Substitutions in a nanobody against a Flavobacteriaceae DUF4325 protein

The site on this target, a DUF4325 domain-containing protein from Flavobacteriaceae, posed a problem of mixed chemistry. Its largely helical surface carries charged and small polar side chains alongside aromatic and aliphatic ones. A binder covering such a surface has to fit the nonpolar parts while replacing the hydrogen bonds that polar groups lose when water is displaced. All structures and binding effects described here were computed, and none was measured.

The target sequence was: MTRKTNILSITSNTSTNLDGDLFFDFLKDNAVNDTVIVSIPGHVNLSSSFLNSSFGKYIDVFGMSKFKQNIKVSCNQSIFKQIKKYVDFYSDLVS

The starting nanobody was: EVQLVESGGGLVQAGGSLRLSCAASGRTISNFLMGWFRQAPGKERTFVARIGLSGRRKYYADSVKGRFTISRDNAKNTVYLQMNSLKPEDTAIYYCAAADLTLMSKEWQYWGQGTQVTVSS

Residues are numbered sequentially along each chain, without an antibody numbering scheme. In the starting model, Asn31 in the binder's CDR1 met a polar patch formed by target Asn17, Ser49 and Asn52. CDR2 lay across target Asp60, Tyr90 and Val94, while CDR3 reached target Ser48 and the helix face from Lys85 to Leu93. In each round, a script made substitutions in the best design so far, called the reference.

Round 1 changed serine 54 to aspartate, which was predicted to be very harmful. In the starting design, this CDR2 serine rested against target Asp60 and hydrogen bonded to it through both backbone and side chain. The variant could not be placed reliably on the target, so its contacts are unknown. A reasonable inference is that a small, neutral hydrogen bond donor suited the carboxylate of Asp60, a role that aspartate cannot fill.

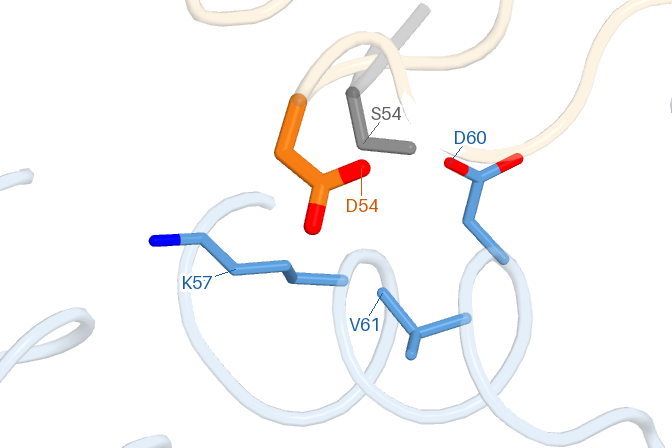
Serine 54 to aspartate, with the old side chain in gray, the new one in orange, and target Lys57, Asp60 and Val61 in blue. Here and below, any dashes link polar atoms that lie close in one sampled model; a bond that most other predictions lack is treated as absent in the text.

Round 2 combined asparagine 31 to arginine with serine 54 to tyrosine, and the pair ranked far worse than the reference. Binder Asn31 had formed hydrogen bonds with target Asn17, Ser49 and Asn52, while binder Ser54 had held target Asp60. No dependable arrangement emerged for the variant. Both replacements are much larger and may not have fitted these polar sites, but their effects could not be separated.

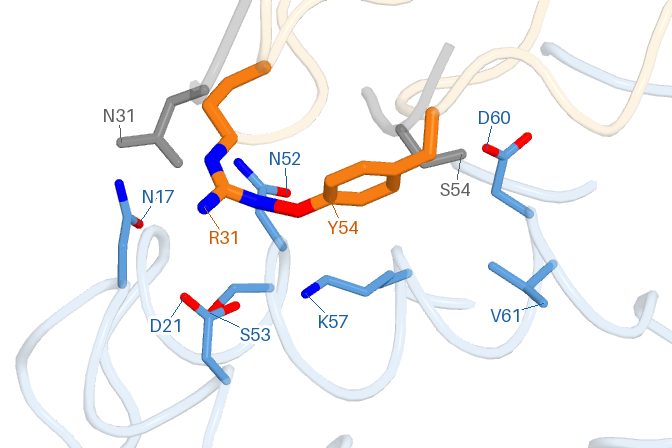
Asparagine 31 to arginine and serine 54 to tyrosine, shown with target Asn17, Asp21, Asn52, Ser53, Lys57, Asp60 and Val61.

In round 3, arginine 57 to glycine came out far behind in the prediction. The arginine had lain against target Asp60 and Val94 and donated a hydrogen bond to the Asp60 backbone. Glycine has no side chain for either job and makes the chain more flexible. Either effect could have contributed, though the modelled complex was too uncertain to tell.

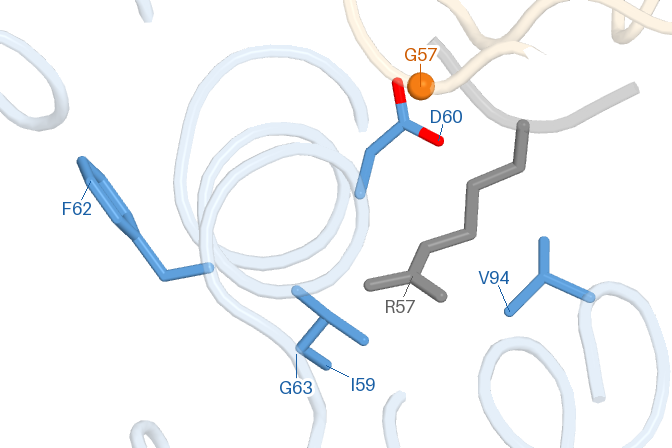
Arginine 57 to glycine beside target Ile59, Asp60, Phe62, Gly63 and Val94.

Round 4 paired arginine 57 to threonine with threonine 102 to glutamine, giving a design expected to be a weaker binder. In the reference, Thr102 of CDR3 sat against target Ser48. The variant's position on the target was unresolved. Threonine at 57 is probably too short to reach the target backbone as arginine did, but this round alone could not assign the loss to either substitution. The starting design remained the reference.

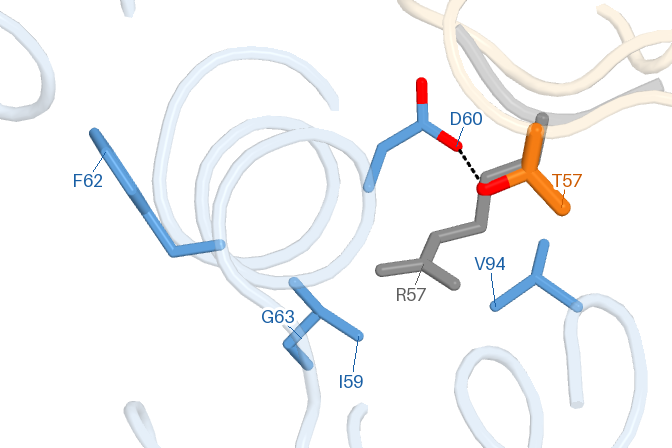
Arginine 57 to threonine, with target Ile59, Asp60, Phe62, Gly63 and Val94.

Round 5 took glycine 52 to serine and was predicted to improve binding greatly. The glycine had made only glancing contact with target Asp60 and Tyr90, whereas the serine formed a hydrogen bond to Asp60. That target residue was already engaged by binder Ser54 and Arg57. A carboxylate can accept several hydrogen bonds, so the gain plausibly came from supplying another donor with little added bulk. The design carrying Ser52 became the reference.

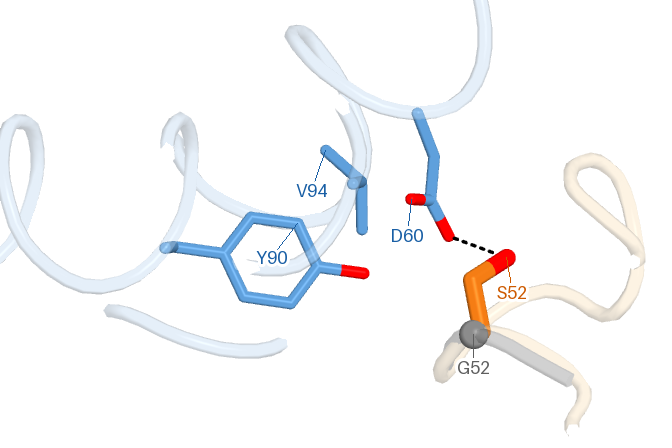
Glycine 52 to serine near target Asp60, Tyr90 and Val94.

In round 6, arginine 56 to valine and threonine 102 to glutamine together ranked better than the reference. Binder Arg56 had leaned on target Asp60 and Val61, which the shorter valine only grazed. Binder Gln102 stayed against target Ser48 but lacked the backbone hydrogen bond that Thr102 made there in the reference. Target Leu93 also changed partners, gaining close contact with binder Leu33 and losing it with binder Leu101 and Lys106. These contacts did not readily explain the improvement, and neither substitution could be credited alone. Both were carried forward.

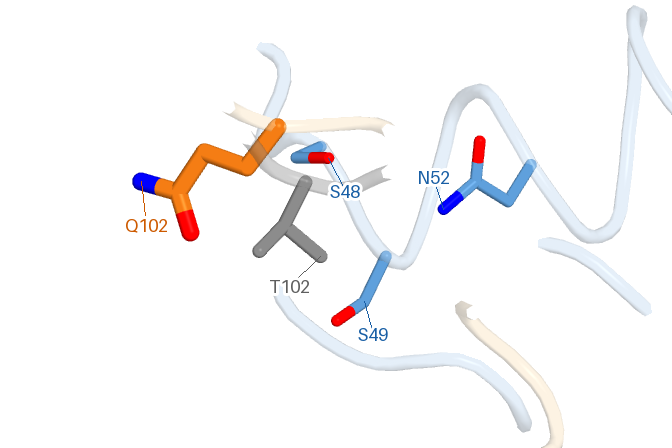
Threonine 102 to glutamine alongside target Ser48, Ser49 and Asn52.

Round 7 changed arginine 50 to glycine, which was predicted to impair binding. In the current reference, this arginine hydrogen bonded to the backbone of target Leu93, while the glycine kept no consistent contact with the target. Backbone carbonyls near the end of a helix often lack partners within it, which may be why a long donor side chain was useful here. Arg50 was kept.

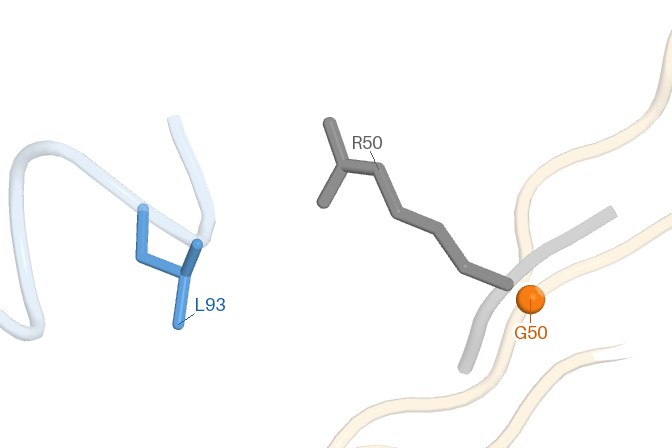
Arginine 50 to glycine, shown with target Leu93.

Glycine 55 to tyrosine, in round 8, came out far behind in the prediction. The glycine had only brushed target Asp60, and the tyrosine found no lasting partner on the target. Elsewhere, binder Leu53 lost its backbone hydrogen bond to target Tyr90 and binder Met104 lost contact with target Tyr86, although binder Leu101 regained target Leu93. Glycine permits backbone angles that are costly for other residues, so the substitution may have distorted the CDR2 turn that positions its neighbours.

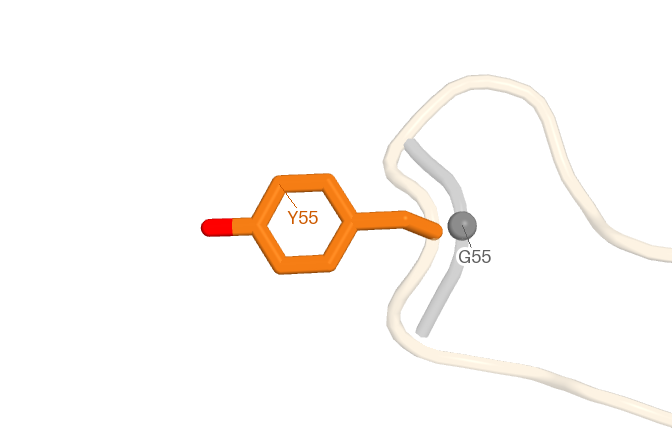
Glycine 55 to tyrosine, with no target residue near enough to be drawn.

Round 9 introduced asparagine 31 to glutamine and leucine 53 to isoleucine, and the result was expected to be a much weaker binder. Binder Gln31 still touched target Ser49 and bonded to target Asn52, but it exchanged the hydrogen bonds to Asn17 and Ser49 for one to target Ser53. Binder Ile53 remained against target Asn52 and Tyr90, without the backbone hydrogen bonds that leucine had made to target Asp60 and Tyr90.

The changes spread further. Binder Ser54 and Val56 settled against target Lys57 and Val61, respectively, and binder Leu101 moved from target Tyr90 to Leu93. Binder Leu33 lost target Leu93, and binder Met104 lost target Tyr86. An extra methylene and a shifted branch point thus appeared to disturb the fit despite conserving the chemistry, though the share due to each was unknown.

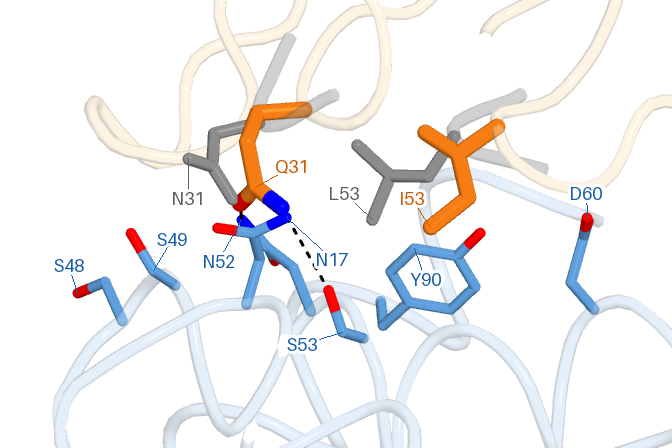
Asparagine 31 to glutamine and leucine 53 to isoleucine among target Asn17, Ser48, Ser49, Asn52, Ser53, Asp60 and Tyr90.

Round 10 joined leucine 53 to aspartate with serine 54 to alanine, a combination predicted to be very harmful. It yielded no trustworthy model of the complex. Aspartate would put a charge where leucine had covered target Asn52 and the Tyr90 ring, and alanine lacks the hydroxyl that had bonded to target Asp60. Either could account for the loss.

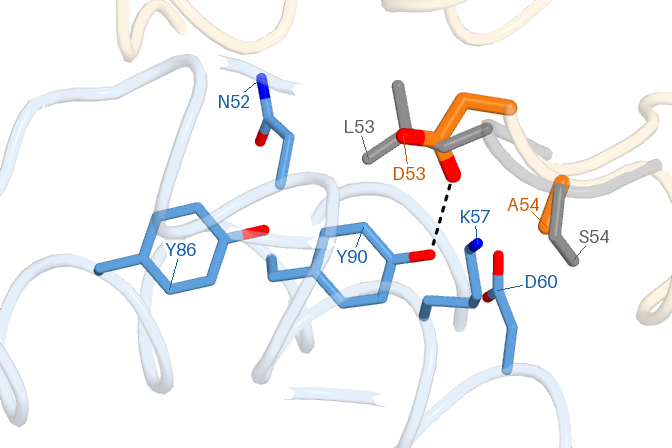
Leucine 53 to aspartate and serine 54 to alanine, with target Asn52, Lys57, Asp60, Tyr86 and Tyr90.

In round 11, asparagine 31 to proline ranked far worse. The asparagine had been hydrogen bonded to target Asn17, Ser49 and Asn52, and the variant had no well-defined placement. Proline lacks the side-chain amide that lets asparagine both donate and accept hydrogen bonds, and it also restricts the backbone. Lost polar contacts, an altered CDR1 shape or both were likely responsible.

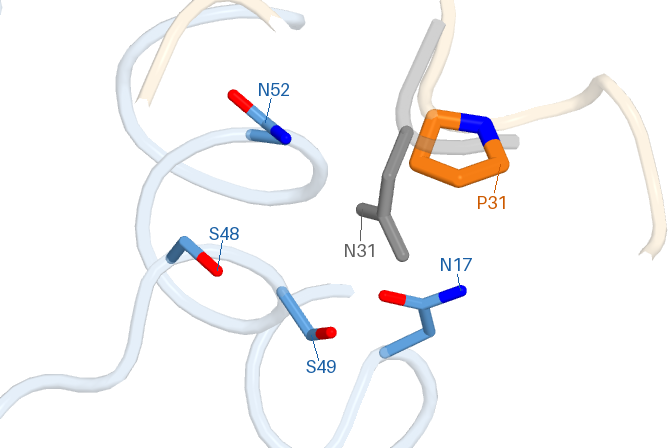
Asparagine 31 to proline near target Asn17, Ser48, Ser49 and Asn52.

Round 12 changed leucine 53 to phenylalanine and arginine 57 to lysine, which together were predicted to impair binding severely. The phenylalanine kept leucine's neighbours, target Asn52 and Tyr90, and also reached target Ser53, Gly56 and Lys57, but the backbone hydrogen bonds from this position disappeared. The binder's new lysine still lay against target Asp60, yet lost arginine's contact with target Val94 and its bonds to the backbone of target Ile59 and Asp60.

Binder Ser54 also lost its backbone bond and close fit to target Asp60, while binder Val56 gained contact with target Asp60 and Val61. The added surface contact apparently did not compensate for the missing hydrogen bonds, whichever substitution was chiefly responsible.

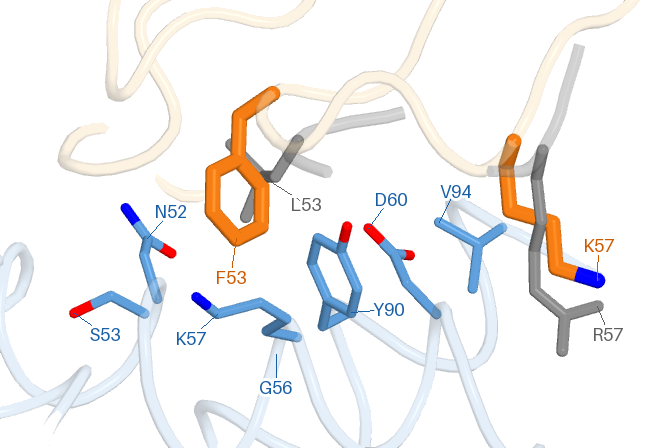
Leucine 53 to phenylalanine and arginine 57 to lysine, with target Asn52, Ser53, Gly56, Lys57, Asp60, Tyr90 and Val94.

With leucine 101 to phenylalanine, round 13 produced a design expected to bind much more weakly. This CDR3 leucine had rested on target Tyr90, and the prediction did not settle on a credible complex for the variant. Since both side chains are hydrophobic, the larger size and rigid, flat shape of the ring were the more likely difficulty.

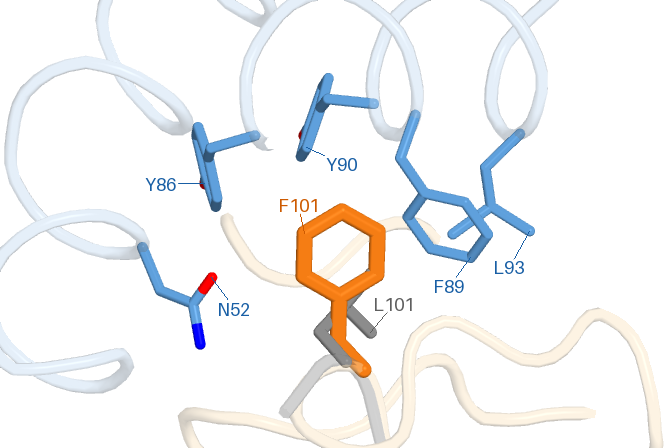
Leucine 101 to phenylalanine among target Asn52, Tyr86, Phe89, Tyr90 and Leu93.

Round 14 changed methionine 104 to tyrosine and came out ahead in the prediction. The tyrosine lay against the same target residues as the methionine: Lys85, Tyr86 and Phe89. Nearby, binder Gln102 went from simply touching target Ser48 to hydrogen bonding with it. An aromatic ring may fit this surface of rings and lysine methylenes better than a flexible methionine does, and the new bond may have helped too. Tyr104 joined Ser52, Val56 and Gln102 in the reference.

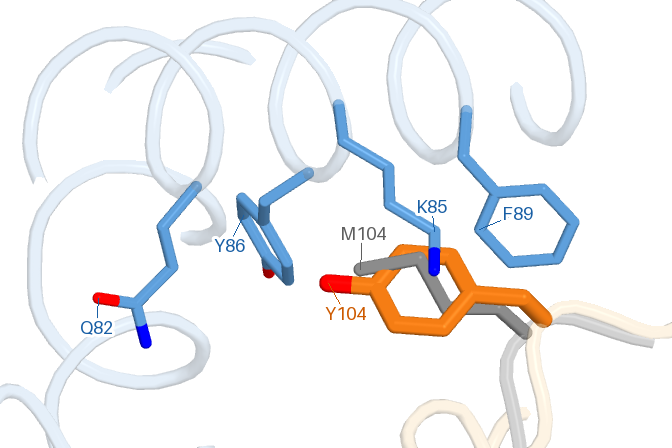
Methionine 104 to tyrosine beside target Gln82, Lys85, Tyr86 and Phe89.

In round 15, tyrosine 104 to aspartate was predicted to be very harmful. Of the tyrosine's contacts with target Lys85, Tyr86 and Phe89, only a faint touch on Phe89 remained, and no salt bridge formed with Lys85. Binder Leu53 lost its backbone bonds to target Asp60 and Tyr90, and binder Gln102 lost its bond to target Ser48, although binder Leu101 gained contact with target Phe89 and Leu93. Taken with methionine and tyrosine, this suggested that the patch favored a large, mostly nonpolar side chain despite the nearby positive charge.

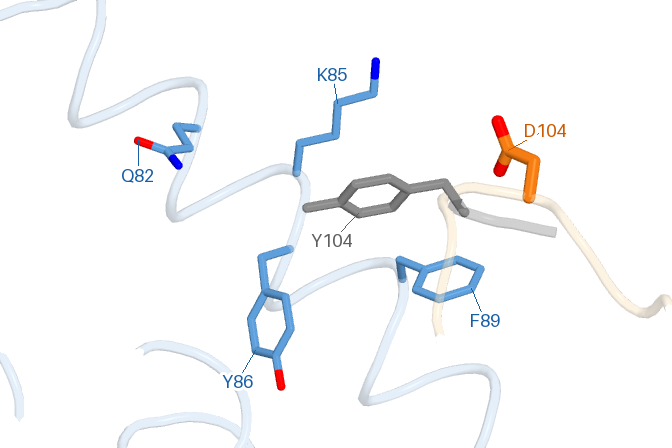
Tyrosine 104 to aspartate beside target Gln82, Lys85, Tyr86 and Phe89.

Round 16 took serine 54 to lysine, which ranked far worse than the reference. The serine's hydrogen bonds to target Asp60 had persisted from the start, whereas the lysine variant could not be positioned with any certainty. A positive charge might seem a natural partner for Asp60, but side chains of both charges had now fared badly here as single substitutions. That pointed to serine's size and hydrogen bond geometry as the important features.

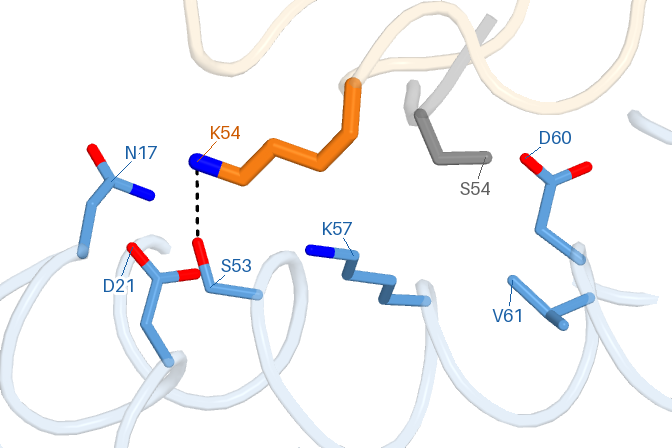
Serine 54 to lysine, with target Asn17, Asp21, Ser53, Lys57, Asp60 and Val61.

Arginine 57 to phenylalanine, in round 17, was predicted to impair binding greatly. The ring preserved the contacts with target Asp60 and Val94 but could not make arginine's hydrogen bonds to the backbone of target Ile59 and Asp60. Binder Asn31 fitted more closely against target Asn52, and binder Leu101 reached target Phe89 and Leu93, without making up the difference. In line with the glycine, threonine and lysine variants, this suggested that much of arginine's value lay in bonding to the target backbone.

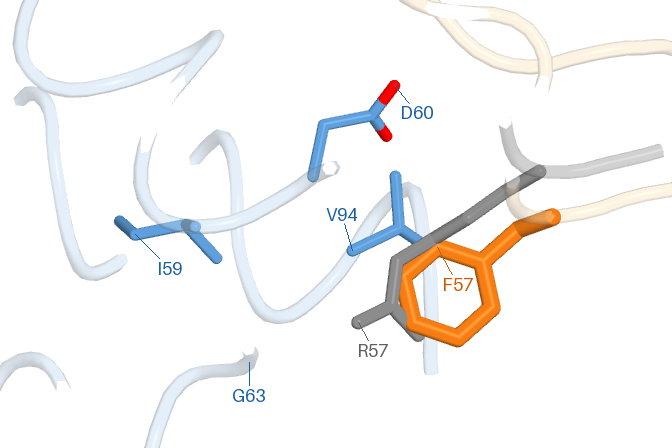
Arginine 57 to phenylalanine near target Ile59, Asp60, Gly63 and Val94.

Round 18 changed tyrosine 59 to threonine and was predicted to be harmless, ranking about level with the reference. The tyrosine had rested against target Val94 and hydrogen bonded to its backbone, while the threonine made no persistent target contact. The contacts did not explain why this loss was tolerated, though the interaction may have been worth little more than contact with water. With no clear gain, the substitution was not carried forward.

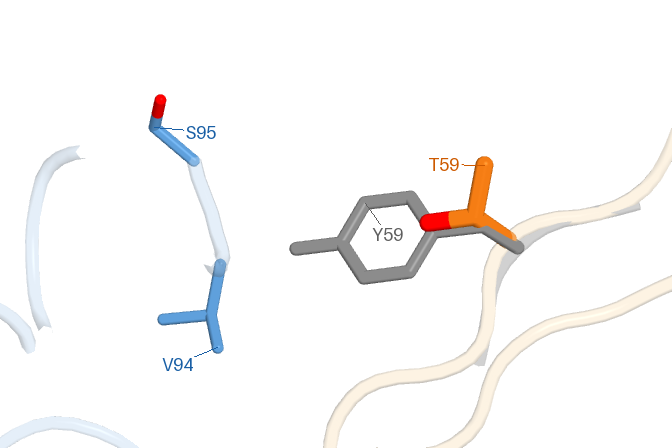
Tyrosine 59 to threonine, shown with target Val94 and Ser95.

The best design overall was the reference established in round 14. It carried glycine 52 to serine, arginine 56 to valine, threonine 102 to glutamine and methionine 104 to tyrosine. It ranked far better than the starting nanobody, and its interface was predicted with confidence.

Its sequence was: EVQLVESGGGLVQAGGSLRLSCAASGRTISNFLMGWFRQAPGKERTFVARISLSGVRKYYADSVKGRFTISRDNAKNTVYLQMNSLKPEDTAIYYCAAADLQLYSKEWQYWGQGTQVTVSS

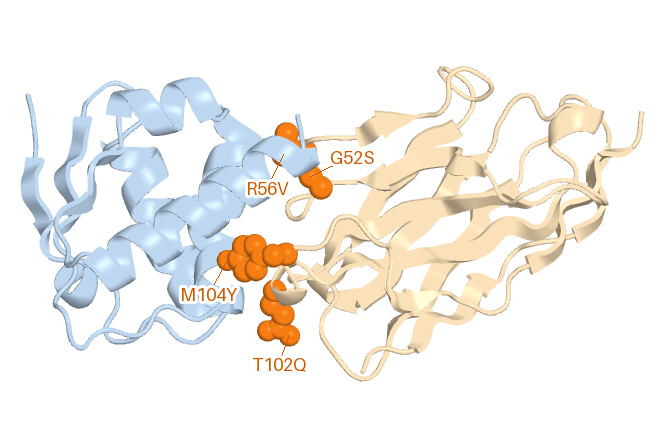
The whole final complex, with the target in pale blue, the binder in pale orange and the side chains that differ from the start as orange spheres.

Against this target, the predictions favor a binder that surrounds target Asp60 with well-placed hydrogen bond donors from CDR2. That means small hydroxyl side chains at binder positions 52 and 54, and an arginine at 57 to reach the backbone of target Ile59 and Asp60. They also favor keeping binder Gly55, probably for the shape of the turn, and binder Arg50 for its bond to the backbone of target Leu93. Binder Leu53 appears worth retaining, although it was only ever replaced together with another residue. In CDR1, the short amide of Asn31 suits the patch of target Asn17, Ser49 and Asn52.

On the target's aromatic helix face, the predictions favor leucine at binder position 101 against target Tyr90, and tyrosine at 104 against target Lys85, Tyr86 and Phe89. Binder Val56 and Gln102 are supported only as a pair, and binder Tyr59 appears replaceable. The contact of binder Leu33 with target Leu93 and the salt bridge from binder Lys106 to target Asp92 are present in the final model, but neither binder position was varied. The predictions argue against a charge at binder position 54, aspartate at 104, proline at 31, and the aromatic rings tried at 55, 57 and 101. More generally, they disfavor gaining surface contact at the expense of the CDR2 hydrogen bonds around target Asp60.